Interviewer: The surface this nanobody covers belongs to a Bet v I/Major latex protein domain-containing protein from Basidiomycota. It takes in strands rich in hydrophobic residues, a neighbouring helix and several loops.

The target sequence is: MHFDLGYTSPINPAGAEPKLSVSQVWKGLVQKCRAPQAFVPAISECEILSEDDNGLKRMVTFQAGFGPPAGKVEEHITFQHELRADFLMVGKGSQISNIITPGSGESDLYLTYTFSFNEPTIEPGTPEAEAKLKQYTEQAKGVVPRSVDEIRDMVKQGKI

The starting nanobody is: EVQLLESGGGEVQPGGSLRLSCAASGFDFSFYIMSWYRQAPGKQREWVSTISRDGITYYAESVKGRFTISRDNAKNTLYLQMSSLRAEDTAVYYCAAHGLFDDMADSFAYWGQGTLVTVKP

Predicted complex (target, then binder):
């Protein structure tokens, strides 16, 4: 079955410092696309296969015990500048989008992730399907605010 | 609030044993791949061991046969049984909970504050 879900975090919640701009968030997202191993302990290596202004393709190698059985995933990433990064996982065809959206004010910004996971061995309406959805939902709620925090830390450290 | 709290560190003689524990709260422990990492003085943090959601274990070559990772999902607790300890095992040991999707690189980890293990020279 397919699992389709999303989660949104505010980029600049009350008390958050420094306040982040769209440009800063975008730069952070692009850096995470280029060098995910600097942010994700489970990733041992990332090779950029191709790159231009419209996106990149990368081969990600996982540390033992993580990732798919082959230990690697090829990802095709498309950029719409300062709006979204779209990820296609070659193989299963899972898709993820990282989207920056404004709200009603200048610093009222949101980071939304959407997920489309392909799990062909899981049958709809089973306890396994329910457990997987709970897992994906909890982990989506974790990764989005973490990504915002990571980008804020990069700005604090002068890296972007 | 997510919390990972390590305990069980201390001083031990070469050849001795210690058991580390990591108590987890604020998230569903059963959904996470769990790991131990360590950082010796002046060195980068290094991976020690991982246990999958289903209990499959993985070890760094330097600790294989001496360390045993385990988890008790009912108690939300991760363990590391260390035996045949050597001076090079001296480090701060960190618990990590990995929020991973099976086929994507974008993930995150929660980290504990660490527990110090000292193997006397």

How should we read the comparisons?

Designer: Every structure and every effect on binding here is computed, and none is measured. Each swap is made on the best design so far, called the reference. Numbering runs sequentially along each chain, without an antibody scheme.

Interviewer: What's the likely effect of the first trial, S107I in CDR3?

Designer: Likely a loss in binding. Ser107 only grazes the target's Val40 and Val143, while isoleucine settles against its Val40 and Ala42, and binder Tyr37 meets target Pro41. The added contact doesn't explain the loss, though the branched side chain may be awkward to accommodate.

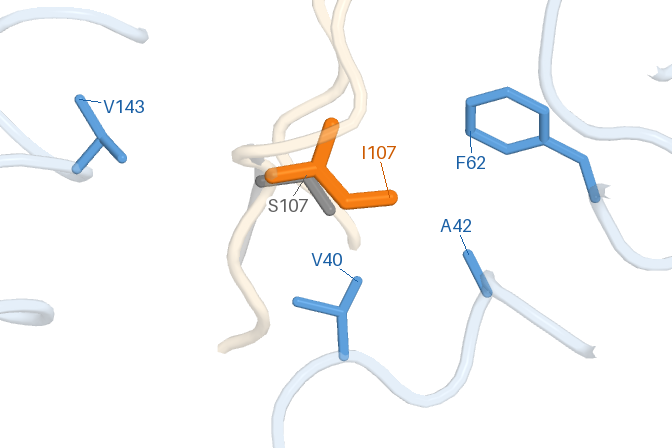
S107I, with the old side chain gray, the new one orange, and target Val40, Ala42, Phe62 and Val143 blue. Here and below, any dashes link polar atoms that lie close in one sampled model; only those that persist from model to model count as bonds in the text.

Interviewer: Does Y32R, in CDR1, leave binding intact?

Designer: No, it is predicted to impair binding severely. Tyr32 rests against Glu138 on the target helix. Arginine might seem a natural partner for glutamate, but this variant cannot be placed reliably on the target, so I can only infer that the ring's fit matters.

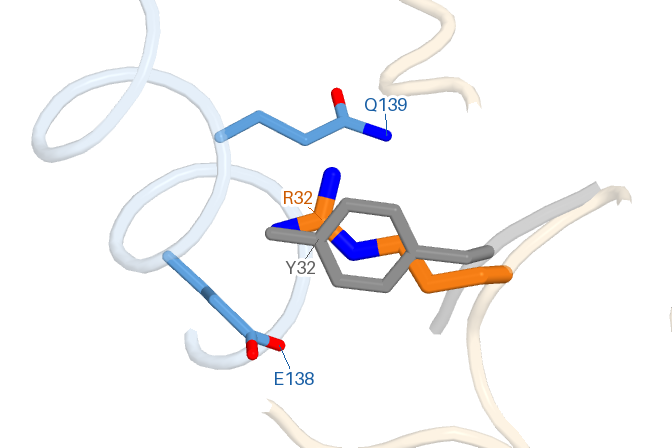
Y32R, with target Glu138 and Gln139.

Interviewer: Which direction does affinity move with M104E, in CDR3?

Designer: It is predicted to stay put. Methionine lies against Ile96, Phe115 and Phe117 on the target's strands. Glutamate gives that up and sits near the like-charged target Glu75, while binder Asp103 loses its hydrogen bond to target Ser94. That sounds costly, so the contacts don't explain the result. The reference keeps methionine.

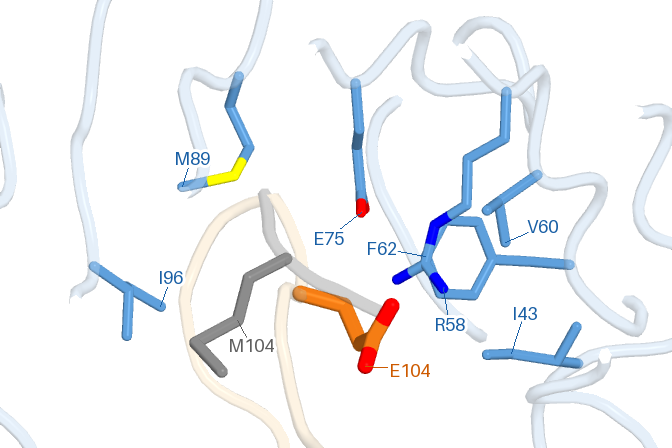
M104E, with target residues including Glu75, Met89 and Ile96.

Interviewer: What verdict would you give H98L, near the start of CDR3?

Designer: Neutral; predicted binding is flat. Both side chains lean on the target's loop residues Pro41 and Phe66, so either seems able to fill the space. New contacts elsewhere, including a hydrogen bond from binder Tyr32 to target Glu138, bring no clear benefit, and histidine stays.

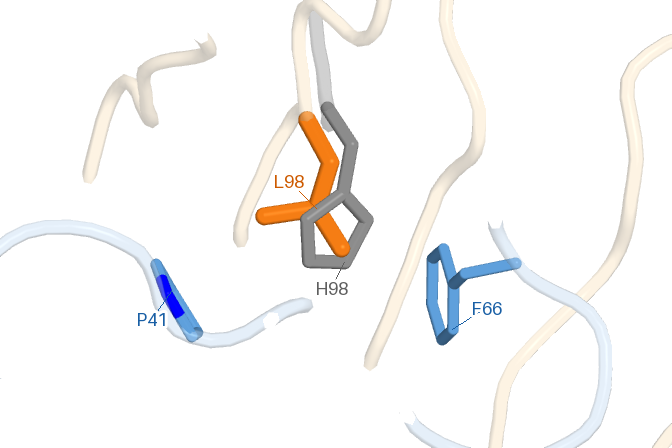
H98L, with target Pro41 and Phe66.

Interviewer: What's the likely effect of D106E, also in CDR3?

Designer: Likely a gain in binding. Aspartate hydrogen-bonds to target Tyr113, whereas glutamate lies against both that ring and target Ile96. Binder Met104 also picks up target Ser94. The charge is unchanged, so the extra methylene probably helps by reaching further across the strands. This becomes the reference.

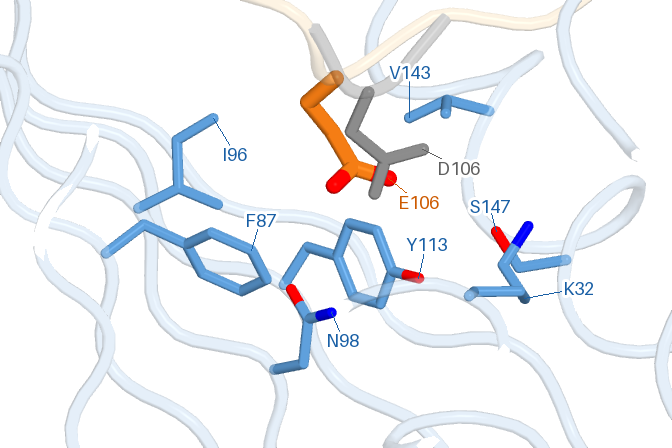
D106E, with target residues including Ile96, Tyr113 and Val143.

Interviewer: Does F108L, further along that loop, leave binding intact?

Designer: No, modelled binding weakens. Phe108 spans Gln139, Gly142, Val143 and Arg146 on the target helix, and leucine lets go of Gln139. Other contacts shift too, with binder Leu100 leaving target Phe66. A glycine leaves a shallow patch on a helix, which a flat ring may cover better.

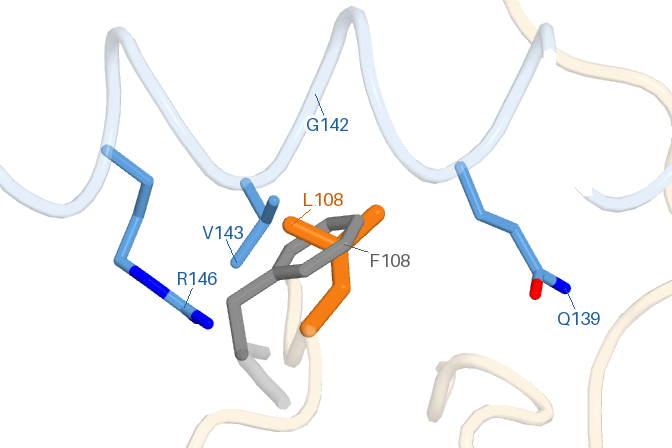
F108L, with target Gln139, Gly142, Val143 and Arg146.

Interviewer: Which way does affinity move with S107K?

Designer: Sharply downward, in the prediction. Serine sits lightly beside target Val40 and Val143, but with lysine there is no trustworthy bound arrangement to inspect. Taken with the isoleucine trial, this suggests limited room, and a charge beside those valines may add to the cost.

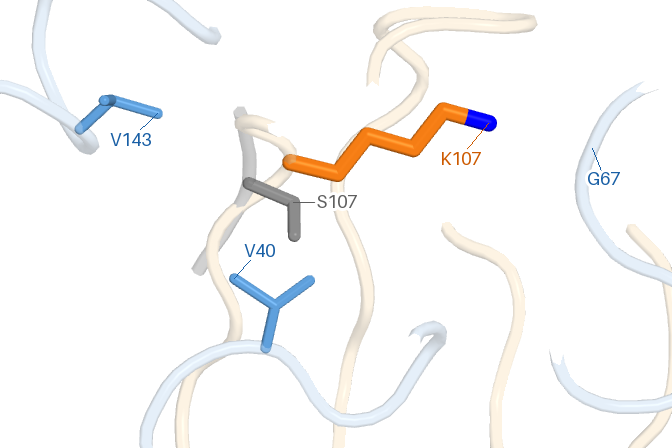
S107K, with target Val40, Gly67 and Val143.

Interviewer: What's your verdict on D28T, in CDR1?

Designer: Favourable; expected binding goes up. Threonine keeps the backbone hydrogen bond to target Glu138 and adds a side-chain one, while binder Glu106 gains a hydrogen bond to target Tyr113. Replacing a negative charge with a hydroxyl donor plausibly suits the acidic neighbour. The swap joins D106E in the reference.

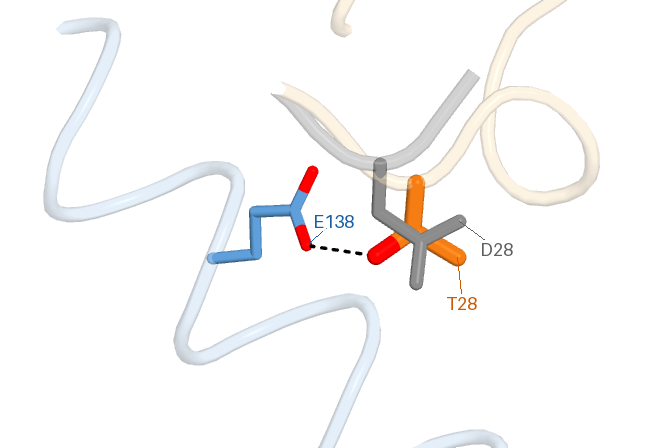
D28T, with target Glu138.

Interviewer: What is F108N likely to do?

Designer: Likely weaken binding. Asparagine still touches target Val143 and Arg146, but loses the ring's contact with Gln139 and Gly142. Among other shifts, binder Glu106 loses its hydrogen bond to target Tyr113. A small polar amide seems a poor substitute for a broad hydrophobic face.

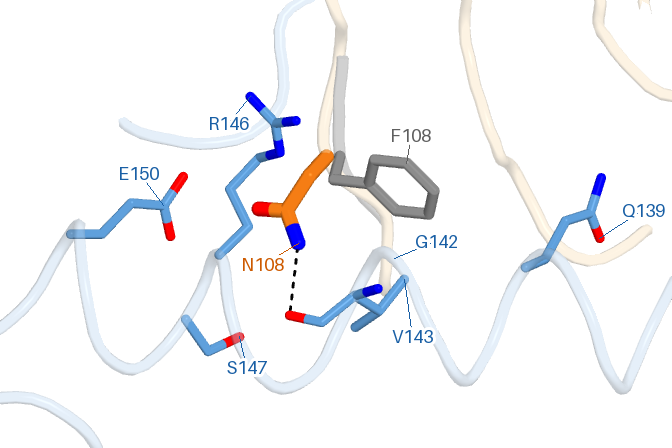
F108N, with target residues including Gln139, Gly142, Val143 and Arg146.

Interviewer: Does binding hold up with D102E, in CDR3?

Designer: Yes, it is predicted to be essentially untouched. Either acid forms a salt bridge with target Lys132 while sitting near the negative charge of target Glu119. The extra length appears to leave that balance alone, and the reference keeps aspartate.

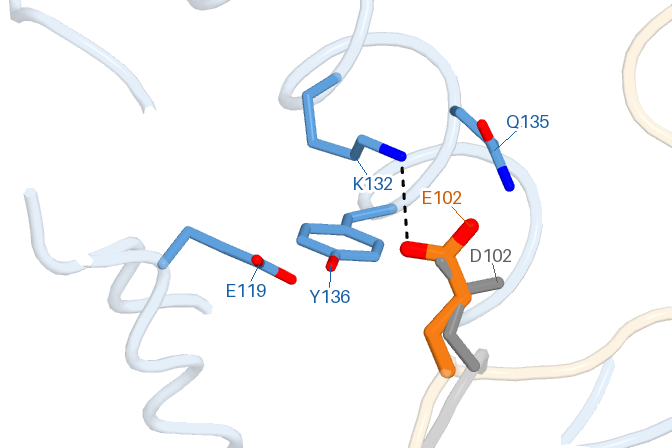
D102E, with target Glu119, Lys132, Gln135 and Tyr136.

Interviewer: Where does affinity go with the neighbouring swap, D103E?

Designer: Nowhere much, as computed. Asp103 touches target Pro68 and forms a salt bridge with Lys92. Glutamate keeps the bridge and reaches the target's Ser94 and Phe117, but approaches its Glu119, while binder Phe101 loses target Phe115 and Phe117. Gains and losses may cancel, and the swap is not kept.

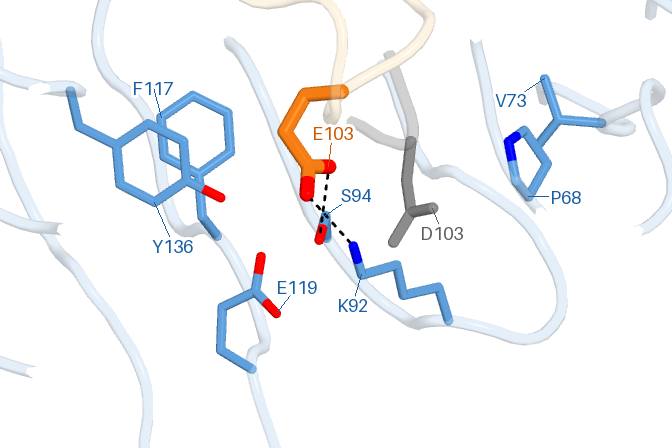
D103E, with target residues including Pro68, Lys92, Ser94, Phe117 and Glu119.

Interviewer: How would you judge Y58L, in CDR2?

Designer: Favourable; predicted binding rises. Tyrosine lies over Ala64 and Gly65 in a target loop, whereas leucine meets that loop's Gln63 and Phe66. Binder Trp47 and Thr50 now reach target Pro41, and binder Ser52 meets target Phe66 as binder His98 and Leu100 release it. The smaller side chain may let this whole face seat better. The reference takes on Y58L.

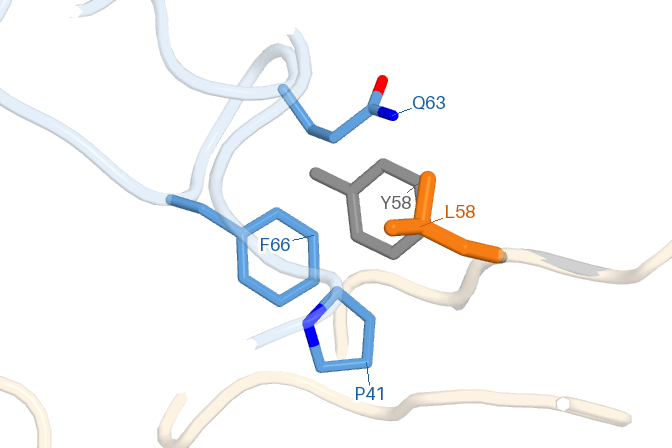
Y58L, with the old binder laid onto the new pose beside target Pro41, Gln63 and Phe66.

Interviewer: What's the likely effect of D103G?

Designer: Likely no real change. The salt bridge to target Lys92 disappears, and glycine only brushes the target's Val73 and Met89. Next door, binder Met104 trades target Phe117 for Phe87 and Ser94. The bridge is apparently dispensable, or the rearrangement compensates. Aspartate stays.

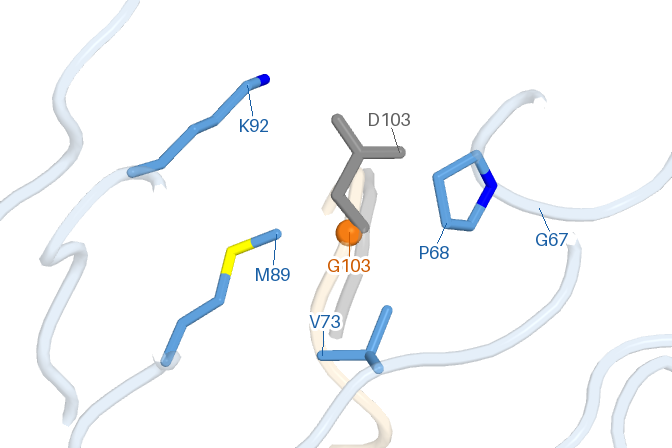
D103G, with target residues including Val73, Met89 and Lys92.

Interviewer: Does D102T leave binding intact?

Designer: Yes, modelled binding is about the same. Threonine makes only glancing contacts, including with target Lys132 and Tyr136. It removes both the attraction to Lys132 and the repulsion from target Glu119, which may offset each other. The reference is unchanged.

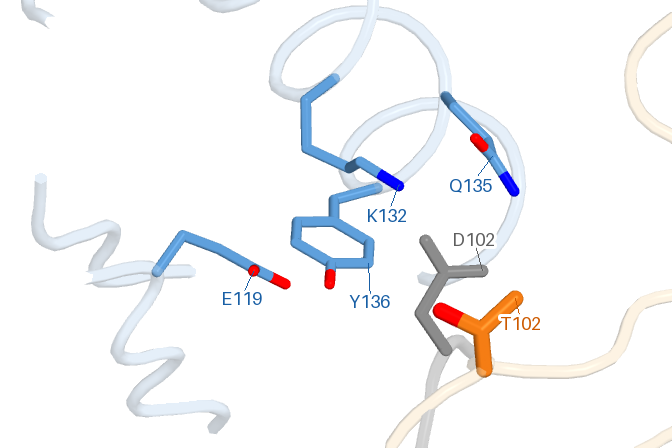
D102T, with target Glu119, Lys132, Gln135 and Tyr136.

Interviewer: Which direction does affinity move with F108L, now that the reference also carries D28T/Y58L?

Designer: Steeply downward, by prediction. This time leucine touches the same target residues as the ring: Gln139, Gly142, Val143 and Arg146. Elsewhere, binder Thr50 loses target Pro41, binder His98 loses target Val40, and the salt bridge to target Lys92 breaks. That bridge is unlikely to explain it, given D103G. More plausibly, the ring helps position the whole loop.

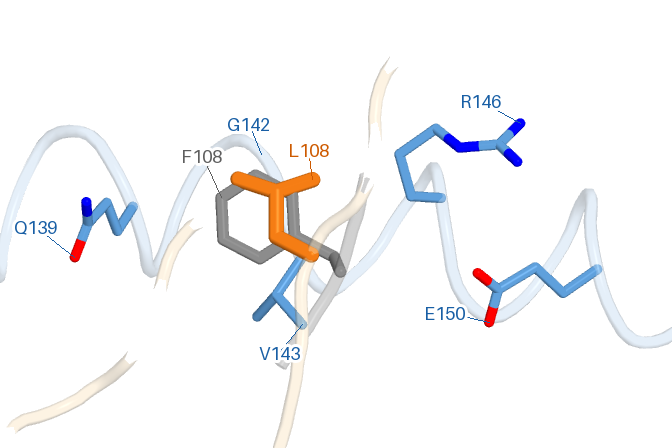
F108L in the D28T/Y58L/D106E background, with target Gln139, Gly142, Val143, Arg146 and Glu150.

Interviewer: Which design comes out best overall?

Designer: The one carrying D28T/Y58L/D106E. Its predicted binding is far better than the starting design's, and its interface is modelled with confidence.

Its sequence is: EVQLLESGGGEVQPGGSLRLSCAASGFTFSFYIMSWYRQAPGKQREWVSTISRDGITLYAESVKGRFTISRDNAKNTLYLQMSSLRAEDTAVYYCAAHGLFDDMAESFAYWGQGTLVTVKP

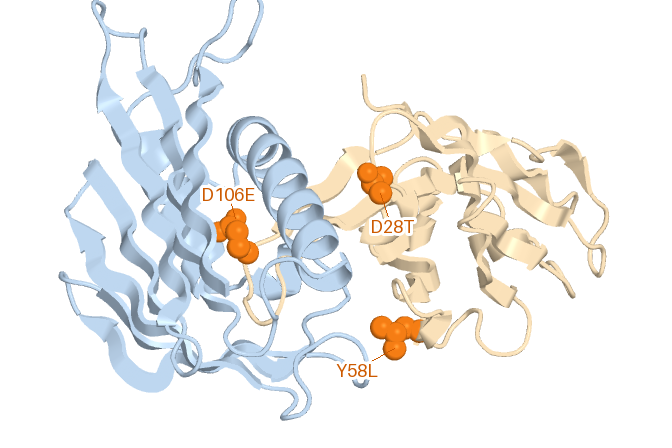
The whole final complex, with the target pale blue, the binder pale orange and the D28T/Y58L/D106E side chains as orange spheres.

Interviewer: So what does this target want from a binder?

Designer: Along the target helix, the predictions favour aromatic rings at binder positions 32 and 108, and threonine at 28 to hydrogen-bond with target Glu138. Against the strands, they favour glutamate's reach at binder position 106. At the target loop around Phe66, they prefer leucine to tyrosine at binder position 58. The binder's Phe31 and Phe101 also make broad contacts, though no swap tests them.

They disfavour enlarging binder Ser107 to isoleucine or lysine, putting arginine at 32, or replacing the ring at 108 with something smaller. Binder positions 98, 102, 103 and 104 tolerate the swaps tried, even those that remove a salt bridge. On this surface, the predictions favour side chains of the right size and shape more consistently than they favour charge pairing.